A binder for this site on an FHA domain-containing protein from Comamonas odontotermitis faces a mixed chemical problem. The strands and loops there expose hydrophobic side chains, charged groups and backbone atoms side by side. Covering the greasy parts releases water, but any polar group covered with them needs a new partner.

The target sequence is: MLPELLVKDANAQLLHSLIVKDGLFSVGREPGCAIVLSSPDISRRHAAFTHSSHFGVLAVEDHGSKNGIFVNGLQMRRSVLYTGDVVRVGNYLIHVRTGSSGPPGMDSVAARREGRAGDVTL

The starting design, a helical minibinder of 71 residues, is: QEHDREYLLKRAMKLFKKIIKLAKKYPSKNSKQIIKQFKRREKYAKNLNADQLKIALDIDSDFLENFMKKQ

This is the structural model for those sequences.
């Protein structure tokens, strides 16, 4: 099961959902980011999610942003992400619906399945 | 080696326990969140393979380093 991210605004309104393939997926104000967040509090290239299905790991890393990233309310430079984790970037919340995988057959129970694999922008 | 996993698990558990102990010893507005977060990491680590443990150790060591700098 591929990881899934749900991007919500400060009012908990779902803005995007993303199925995360292998690779690096940037988050930022810049239009070329995989997740584009249009707010002055967001750096142009703020952070990135990295997924390796080989290792079964989803992680997030702050890429020198002005305001940082917060994982479950804690400011962190990097973090492994598990199902149910929440990453805050500015006033946006990125919910990890399906995170780093466990043993086979222990994947997310409630993972939403979208037809948009790898598509992350509006 | 399967023993590599056991060694890495032992190291990860030591890291998480140290973070929890420091959060209790030096209380802050974030102490409850830190303790909650790294107790989850303890439970998750028991189900990780060696490669996942190496990555978790590398990443979560950043948190300890930053915590120690602020003390």
């Amino acid at each position: 099961m591929l990881p899934e991210l749900l991007v919500k605004d400060a009012n908990a309104q779902l803005l995007h959902s993303l199925i995360v393939k292998d690779g690096l997926f940037s988050v930022g104000r810049e239009p070329g980011c995989a997740i584009v967040l249009s707010s002055p509090d967001i750096s142009r290239r703020h952070a990135a999610f990295t997924h390796s299905s080989h290792f079964g790991v989803l992680a997030v890393e702050d890429h020198g942003s002005k305001n940082g990233i917060f994982v479950n309310g804690l400011q962190m430079r990097r973090s492994v992400l598990y199902t149910g984790d929440v990453v805050r970037v500015g006033n946006y919340l990125i919910h990890v619906r399906t995170g780093s995988s466990g043993p086979p057959g222990m994947d997310s129970v409630a993972a939403r399945r979208e037809g948009r694999a790898g598509d992350v922008t509006l | 080696q399967e023993h590599d996993r056991e060694y890495l698990l032992k190291r990860a558990m030591k890291l998480f326990k140290k973070i929890i102990k420091l959060a209790k010893k030096y209380p802050s507005k974030n102490s409850k969140q830190i303790i909650k977060q790294f107790k989850r990491r303890e439970k998750y680590a028991k189900n990780l393979n060696a490669d996942q443990l190496k990555i978790a150790l590398d990443i979560d060591s950043d948190f300890l380093e930053n915590f120690m700098k602020k003390q």

Nothing here has been assayed, and all structures and effects on binding are a model's predictions. At the start, binder helix 2 runs past target L74, Y82 and D85, while helix 3 lies along target F55, V57 and M76 through V80. In each round a script applies mutations to the template, meaning the best design so far.

Round 1 combines N30→D and D62→E, and the variant, modelled in complex with the target, is seemingly a stronger binder. In helix 2, residue 30 rests against target L74 either way. In helix 3, E62 keeps the salt bridges to target R77 and R78 and also packs against R77, while binder I59 loses touch with target V80. Glutamate's extra methylene may ease the reach to the arginines, though this round cannot separate the mutations. Both enter the template.

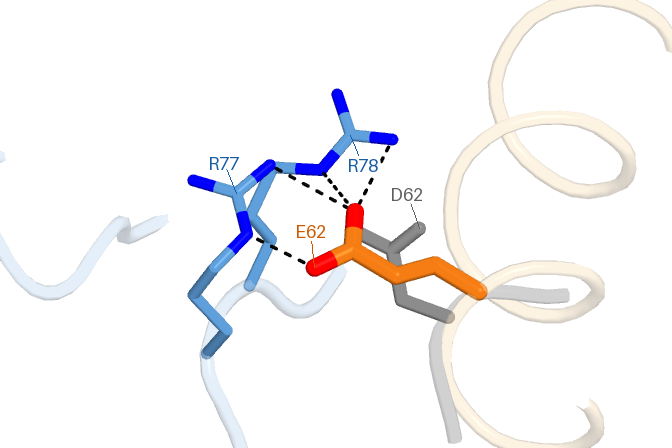
D62→E beside target R77 and R78, with the old side chain gray, the new one orange and target residues blue. These views use one predicted model apiece and draw its polar contacts as dashes; a bond that most other predictions lack is treated as absent in the text.

Round 2 makes R41→P, which is predicted to disfavor complex formation relative to the template. From helix 2, R41 hydrogen-bonds to target S79 and the V80 backbone and leans on Y82. Proline holds no lasting contact and, lacking an amide hydrogen, may also distort the helix. R41 stays.

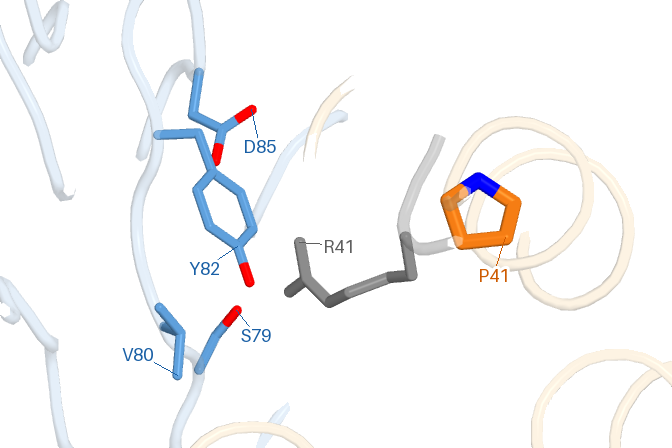
R41→P with target S79, V80, Y82 and D85.

In round 3, the Q33→K variant shows improved predicted binding. This helix 2 glutamine hydrogen-bonds to the backbone of target N72 and touches L74, whereas lysine lies against target G73. Farther along, binder L48 comes to meet target Y82. A flexible lysine may fit better over the glycine, which has no side chain to obstruct it. K33 is carried forward.

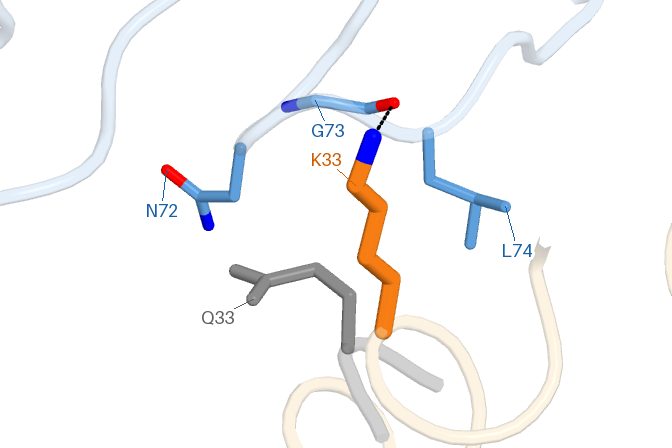
Q33→K with target N72, G73 and L74.

Round 4 tries E62→K, and the modelled variant appears to be a far weaker binder. The template's salt bridge to target R78 disappears, and lysine finds no stable partner. Placing a positive charge where the target presents arginines probably turns attraction into repulsion. The template keeps E62.

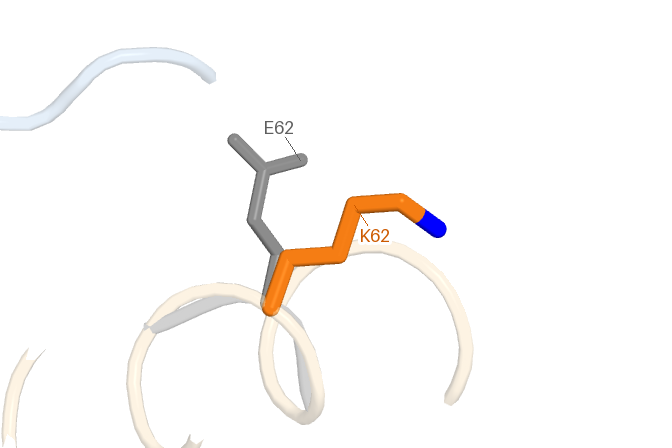
E62→K, with the old binder laid onto the new pose and no target residue near enough to draw.

Round 5 brings Y44→I, which is predicted to favor complex formation. In helix 2, the tyrosine sits against target Y82 and hydrogen-bonds to the T83 backbone. Isoleucine keeps the Y82 contact, and binder R40 takes up a bond to that backbone instead. A compact hydrophobic side chain thus seems sufficient beside the target's ring, and I44 joins the template.

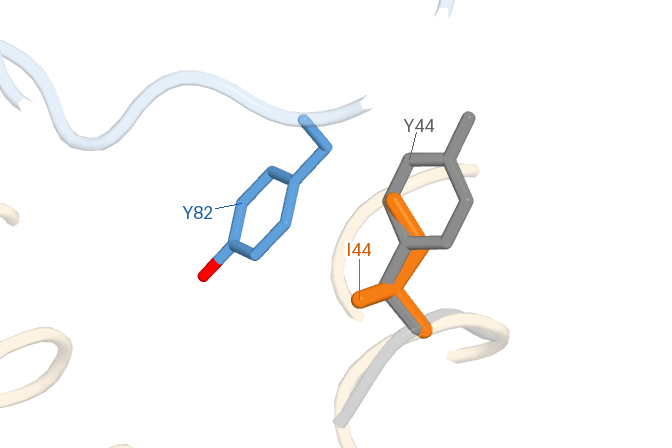
Y44→I beside target Y82, with the old binder laid onto the new pose.

In round 6, the K21→A variant shows essentially unchanged predicted binding. Although the binder shifts on the target, neither side chain makes a persistent contact from this helix 1 position, so there is probably little to gain or lose. K21 remains.

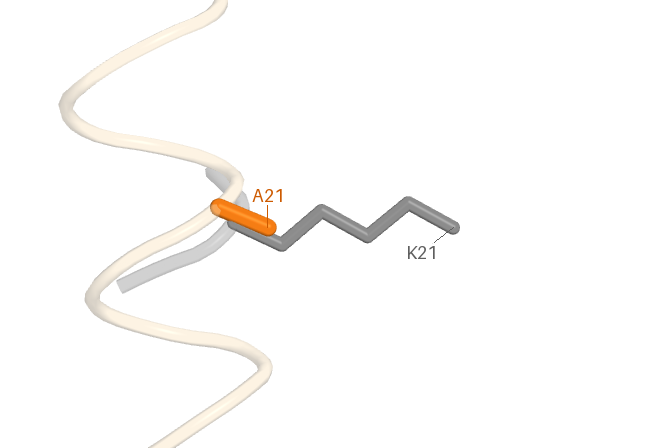
K21→A, with no target residue close enough to draw.

Round 7 pairs D51→E with Q52→D, giving what is modelled as a much weaker binder. In helix 3, residue 51 still touches target F55. Q52, however, hydrogen-bonds to the backbone of target G56 and S101, while D52 only grazes target F55, V57, S101 and G102. Aspartate is shorter and cannot donate a hydrogen bond to a carbonyl, a plausible cause, although E51 may share the blame. Neither is kept.

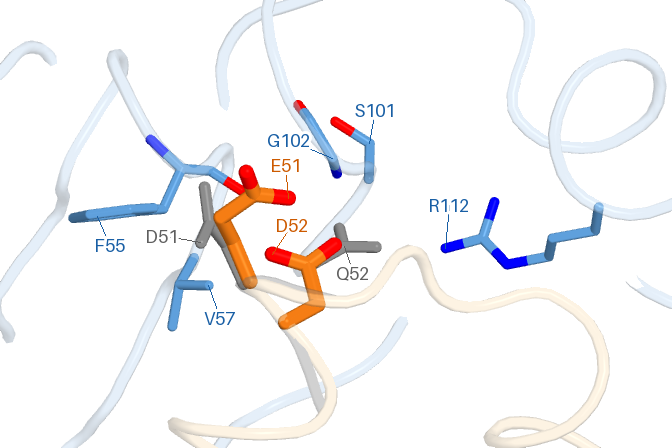
Q52→D and D51→E with target F55, V57, S101, G102 and R112, the old binder laid onto the new pose.

Round 8 makes I44→R, which is expected to leave complex formation about where it was. Arginine keeps the contact with target Y82 and bonds to the T83 backbone. As the pose shifts, binder R40 loses its own bond to T83, binder L48 leaves Y82, and binder Q52 releases target S101. Gains and losses may cancel. Since arginine makes the same contacts as the earlier tyrosine yet matches isoleucine, contacts alone do not explain round 5. I44 stays.

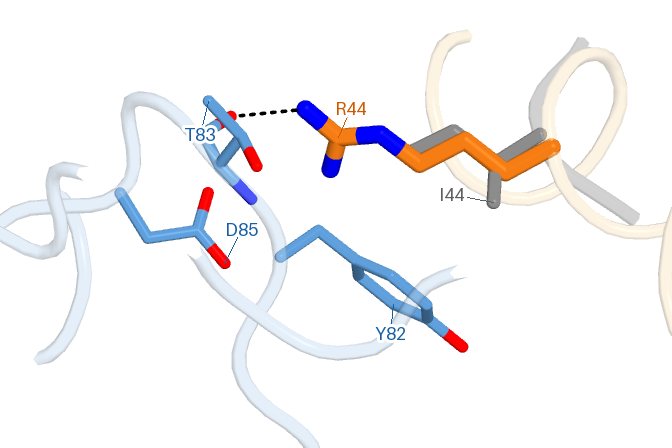
I44→R with target Y82, T83 and D85.

In round 9, the D58→Q variant shows about the same computed binding. The helix 3 aspartate forms a salt bridge with target R78, which glutamine merely brushes. That bridge seems dispensable, perhaps because binder E62 can pair with the same arginine. The template retains D58.

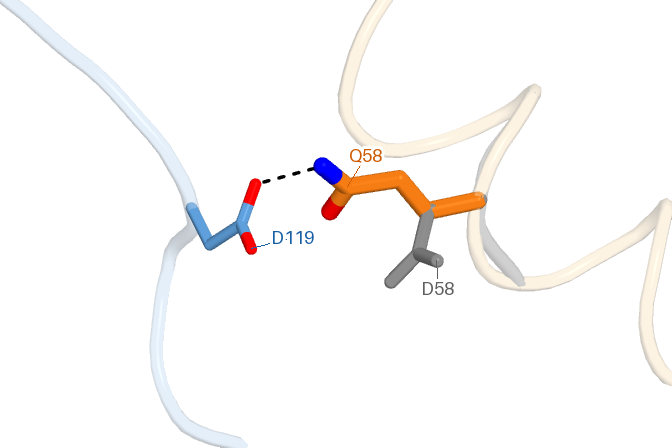
D58→Q with target D119, the old binder laid onto the new pose.

Round 10 combines R5→F, I34→M and Q52→N, and the modelled variant seems no different as a binder. Residue 5 in helix 1 has no settled contact either way, and residue 34 in helix 2 stays on target L74. N52 keeps the bond to the target's G56 backbone and trades S101 for contact with V57 and a hydrogen bond to Y82; binder I59 slips off target V80. Unlike aspartate, asparagine retains an amide donor, which may explain the tolerance. None is adopted.

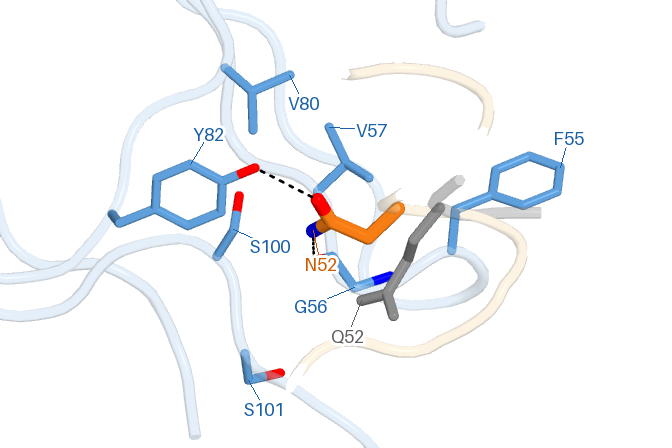
Q52→N with target F55, G56, V57, V80, Y82, S100 and S101.

Round 11 applies I34→V and E62→N, which together are predicted to disfavor complex formation. Valine still meets target L74, but N62 gives up the salt bridges to target R77 and R78 and hardly reaches the latter. Given round 4, the lost charge is the likelier cause, though it is not isolated here. The template stands.

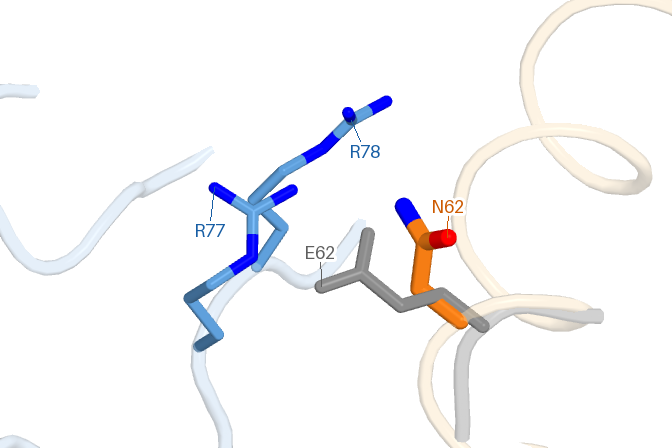
E62→N with target R77 and R78.

In round 12, the variant with D30→N, D51→N and I59→V shows little change in predicted binding. Each position keeps its target partners: L74 for residue 30, F55 for residue 51, and R78, S79 and V80 for residue 59 in helix 3. Neither aspartate forms a salt bridge with the target, which may be why neutral amides can stand in. Nothing is carried forward.

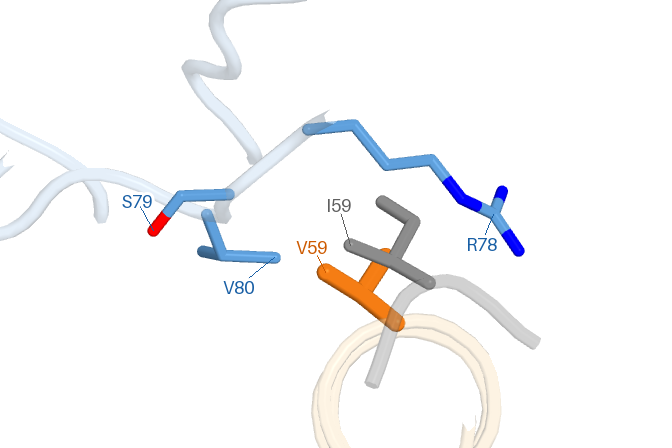
I59→V with target R78, S79 and V80.

Round 13 introduces Q37→I, N47→G and I59→Y, and the modelled complex points to a stronger binder. In helix 2, I37 replaces a hydrogen bond to target N72 with packing and stays on L74, while G47 drops a faint contact with target P103. Y59 covers target R78 through V80 and extends to target A59.

The pose also moves. Binder K33 leaves target L74 and bonds to the G73 backbone, binder Q52 switches from the backbone of target S101 to S100, and binder E62 settles against target R78. Broader nonpolar coverage could explain the gain, but no single mutation can claim it. All three enter the template.

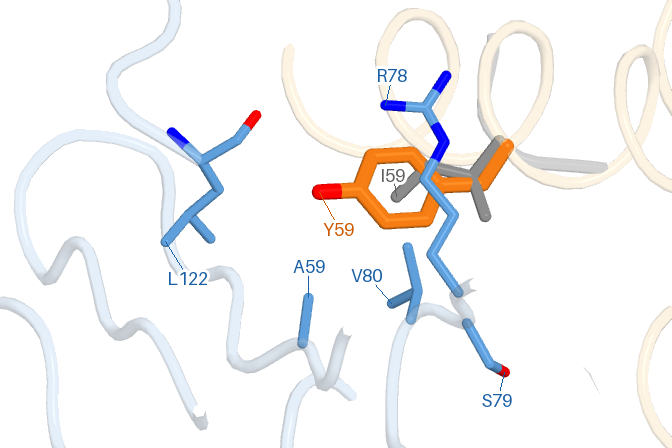
I59→Y with target A59, R78, S79, V80 and L122, the old binder laid onto the new pose.

Round 14 makes D30→N alone, which is predicted to leave complex formation largely unaffected. Both side chains lie against target L74, and binder F38 picks up a contact with target M76. Because this undoes half of round 1, it suggests that D62→E supplied that gain, although the surrounding design has since changed. D30 stays.

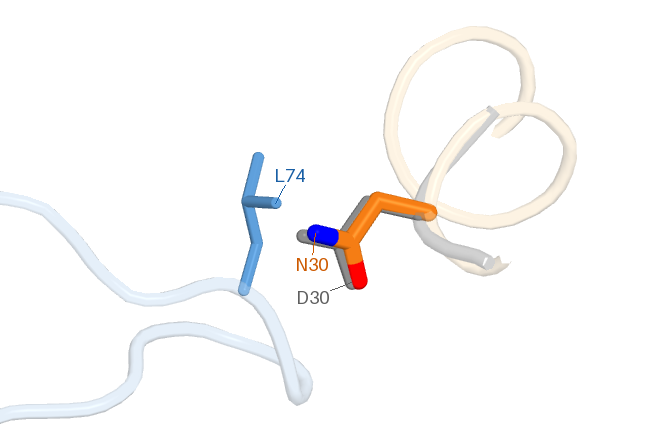
D30→N beside target L74.

In round 15, the variant with L48→F and I55→T shows sharply reduced predicted binding. Loop residue 48 still touches target Y82. In helix 3, I55 nestles against target F55 and V57, whereas threonine contacts V80 instead. Binder N49 gains a bond to the target's F55 backbone, but binder Y59 and E62 lose their packing against target A59 and R78, respectively. A small polar residue probably suits this greasy patch poorly, though the bulkier F48 may also interfere. Both are discarded.

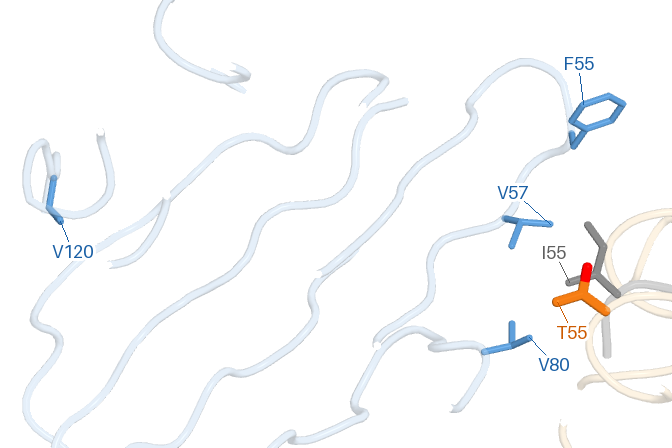
I55→T with target F55, V57, V80 and V120.

Round 16 tries A50→V, and the modelled variant appears to bind about as well as the template. Neither residue engages the target steadily from this helix 3 position. The binder shifts and its Q52 loses the bond to the target's S100 backbone, apparently at little cost. A50 remains.

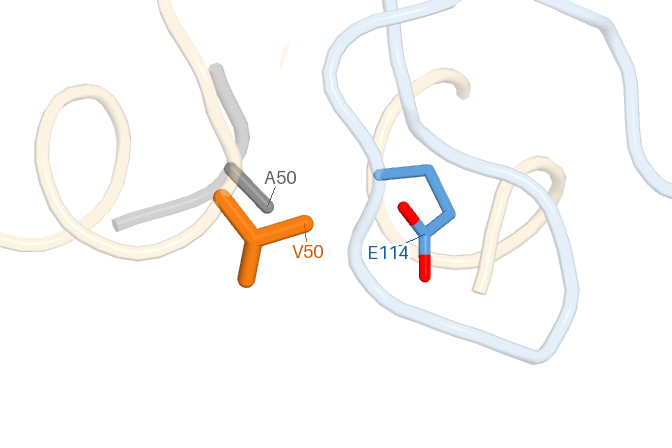
A50→V with target E114.

Round 17 combines R40→Q, Q52→E and Y59→R, which are predicted to disfavor complex formation strongly. In the template, R40 pairs with target D85 and bonds to the T83 backbone, Q52 bonds to the backbone of target G56 and S100, and Y59 lies across the strand carrying target R78. The variant cannot be placed reliably, so its contacts are unknown. Losing a salt bridge, removing an amide donor or setting arginine beside arginine could each contribute. None is kept.

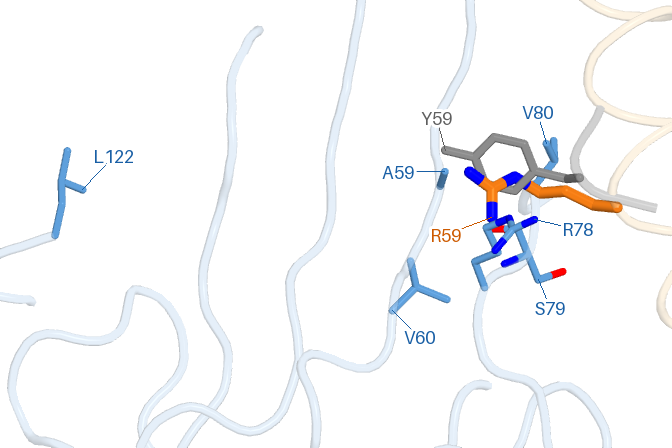
Y59→R with target A59, V60, R78, S79, V80 and L122.

The best design overall is the template from round 13, carrying N30→D, Q33→K, Q37→I, Y44→I, N47→G, I59→Y and D62→E. It is predicted to bind far better than the starting design, and its interface is modelled with confidence.

Its sequence is: QEHDREYLLKRAMKLFKKIIKLAKKYPSKDSKKIIKIFKRREKIAKGLNADQLKIALDYDSEFLENFMKKQ

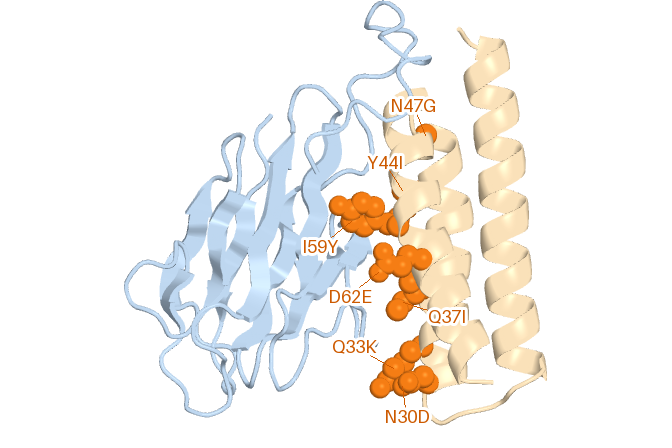
The whole final complex, with the target pale blue, the binder pale orange and side chains that differ from the start as orange spheres.

The predictions favor a binder that lays helices 2 and 3 over the target's hydrophobic patches and meets the nearby polar groups. On helix 3, that means an acid at 62, preferably glutamate, facing target R77 and R78. Rounds with several mutations also point, less firmly, to an amide at 52 for the target's G56 backbone, a hydrophobe at 55 for target F55 and V57, and tyrosine at 59 over target R78 through V80. On helix 2, they favor R41 reaching target S79 and V80, K33 over target G73, and isoleucine or arginine ahead of tyrosine at 44, beside target Y82. Nonpolar residues at 34 and 37 cover target L74, and R40 pairs with target D85, though none is tested alone.

Binder positions 21, 30, 50 and 58 tolerate the mutations tried. The predictions argue against proline at 41 and a positive charge at 62 and, more tentatively, against a neutral residue at 62, an acid at 52 or a small polar residue at 55.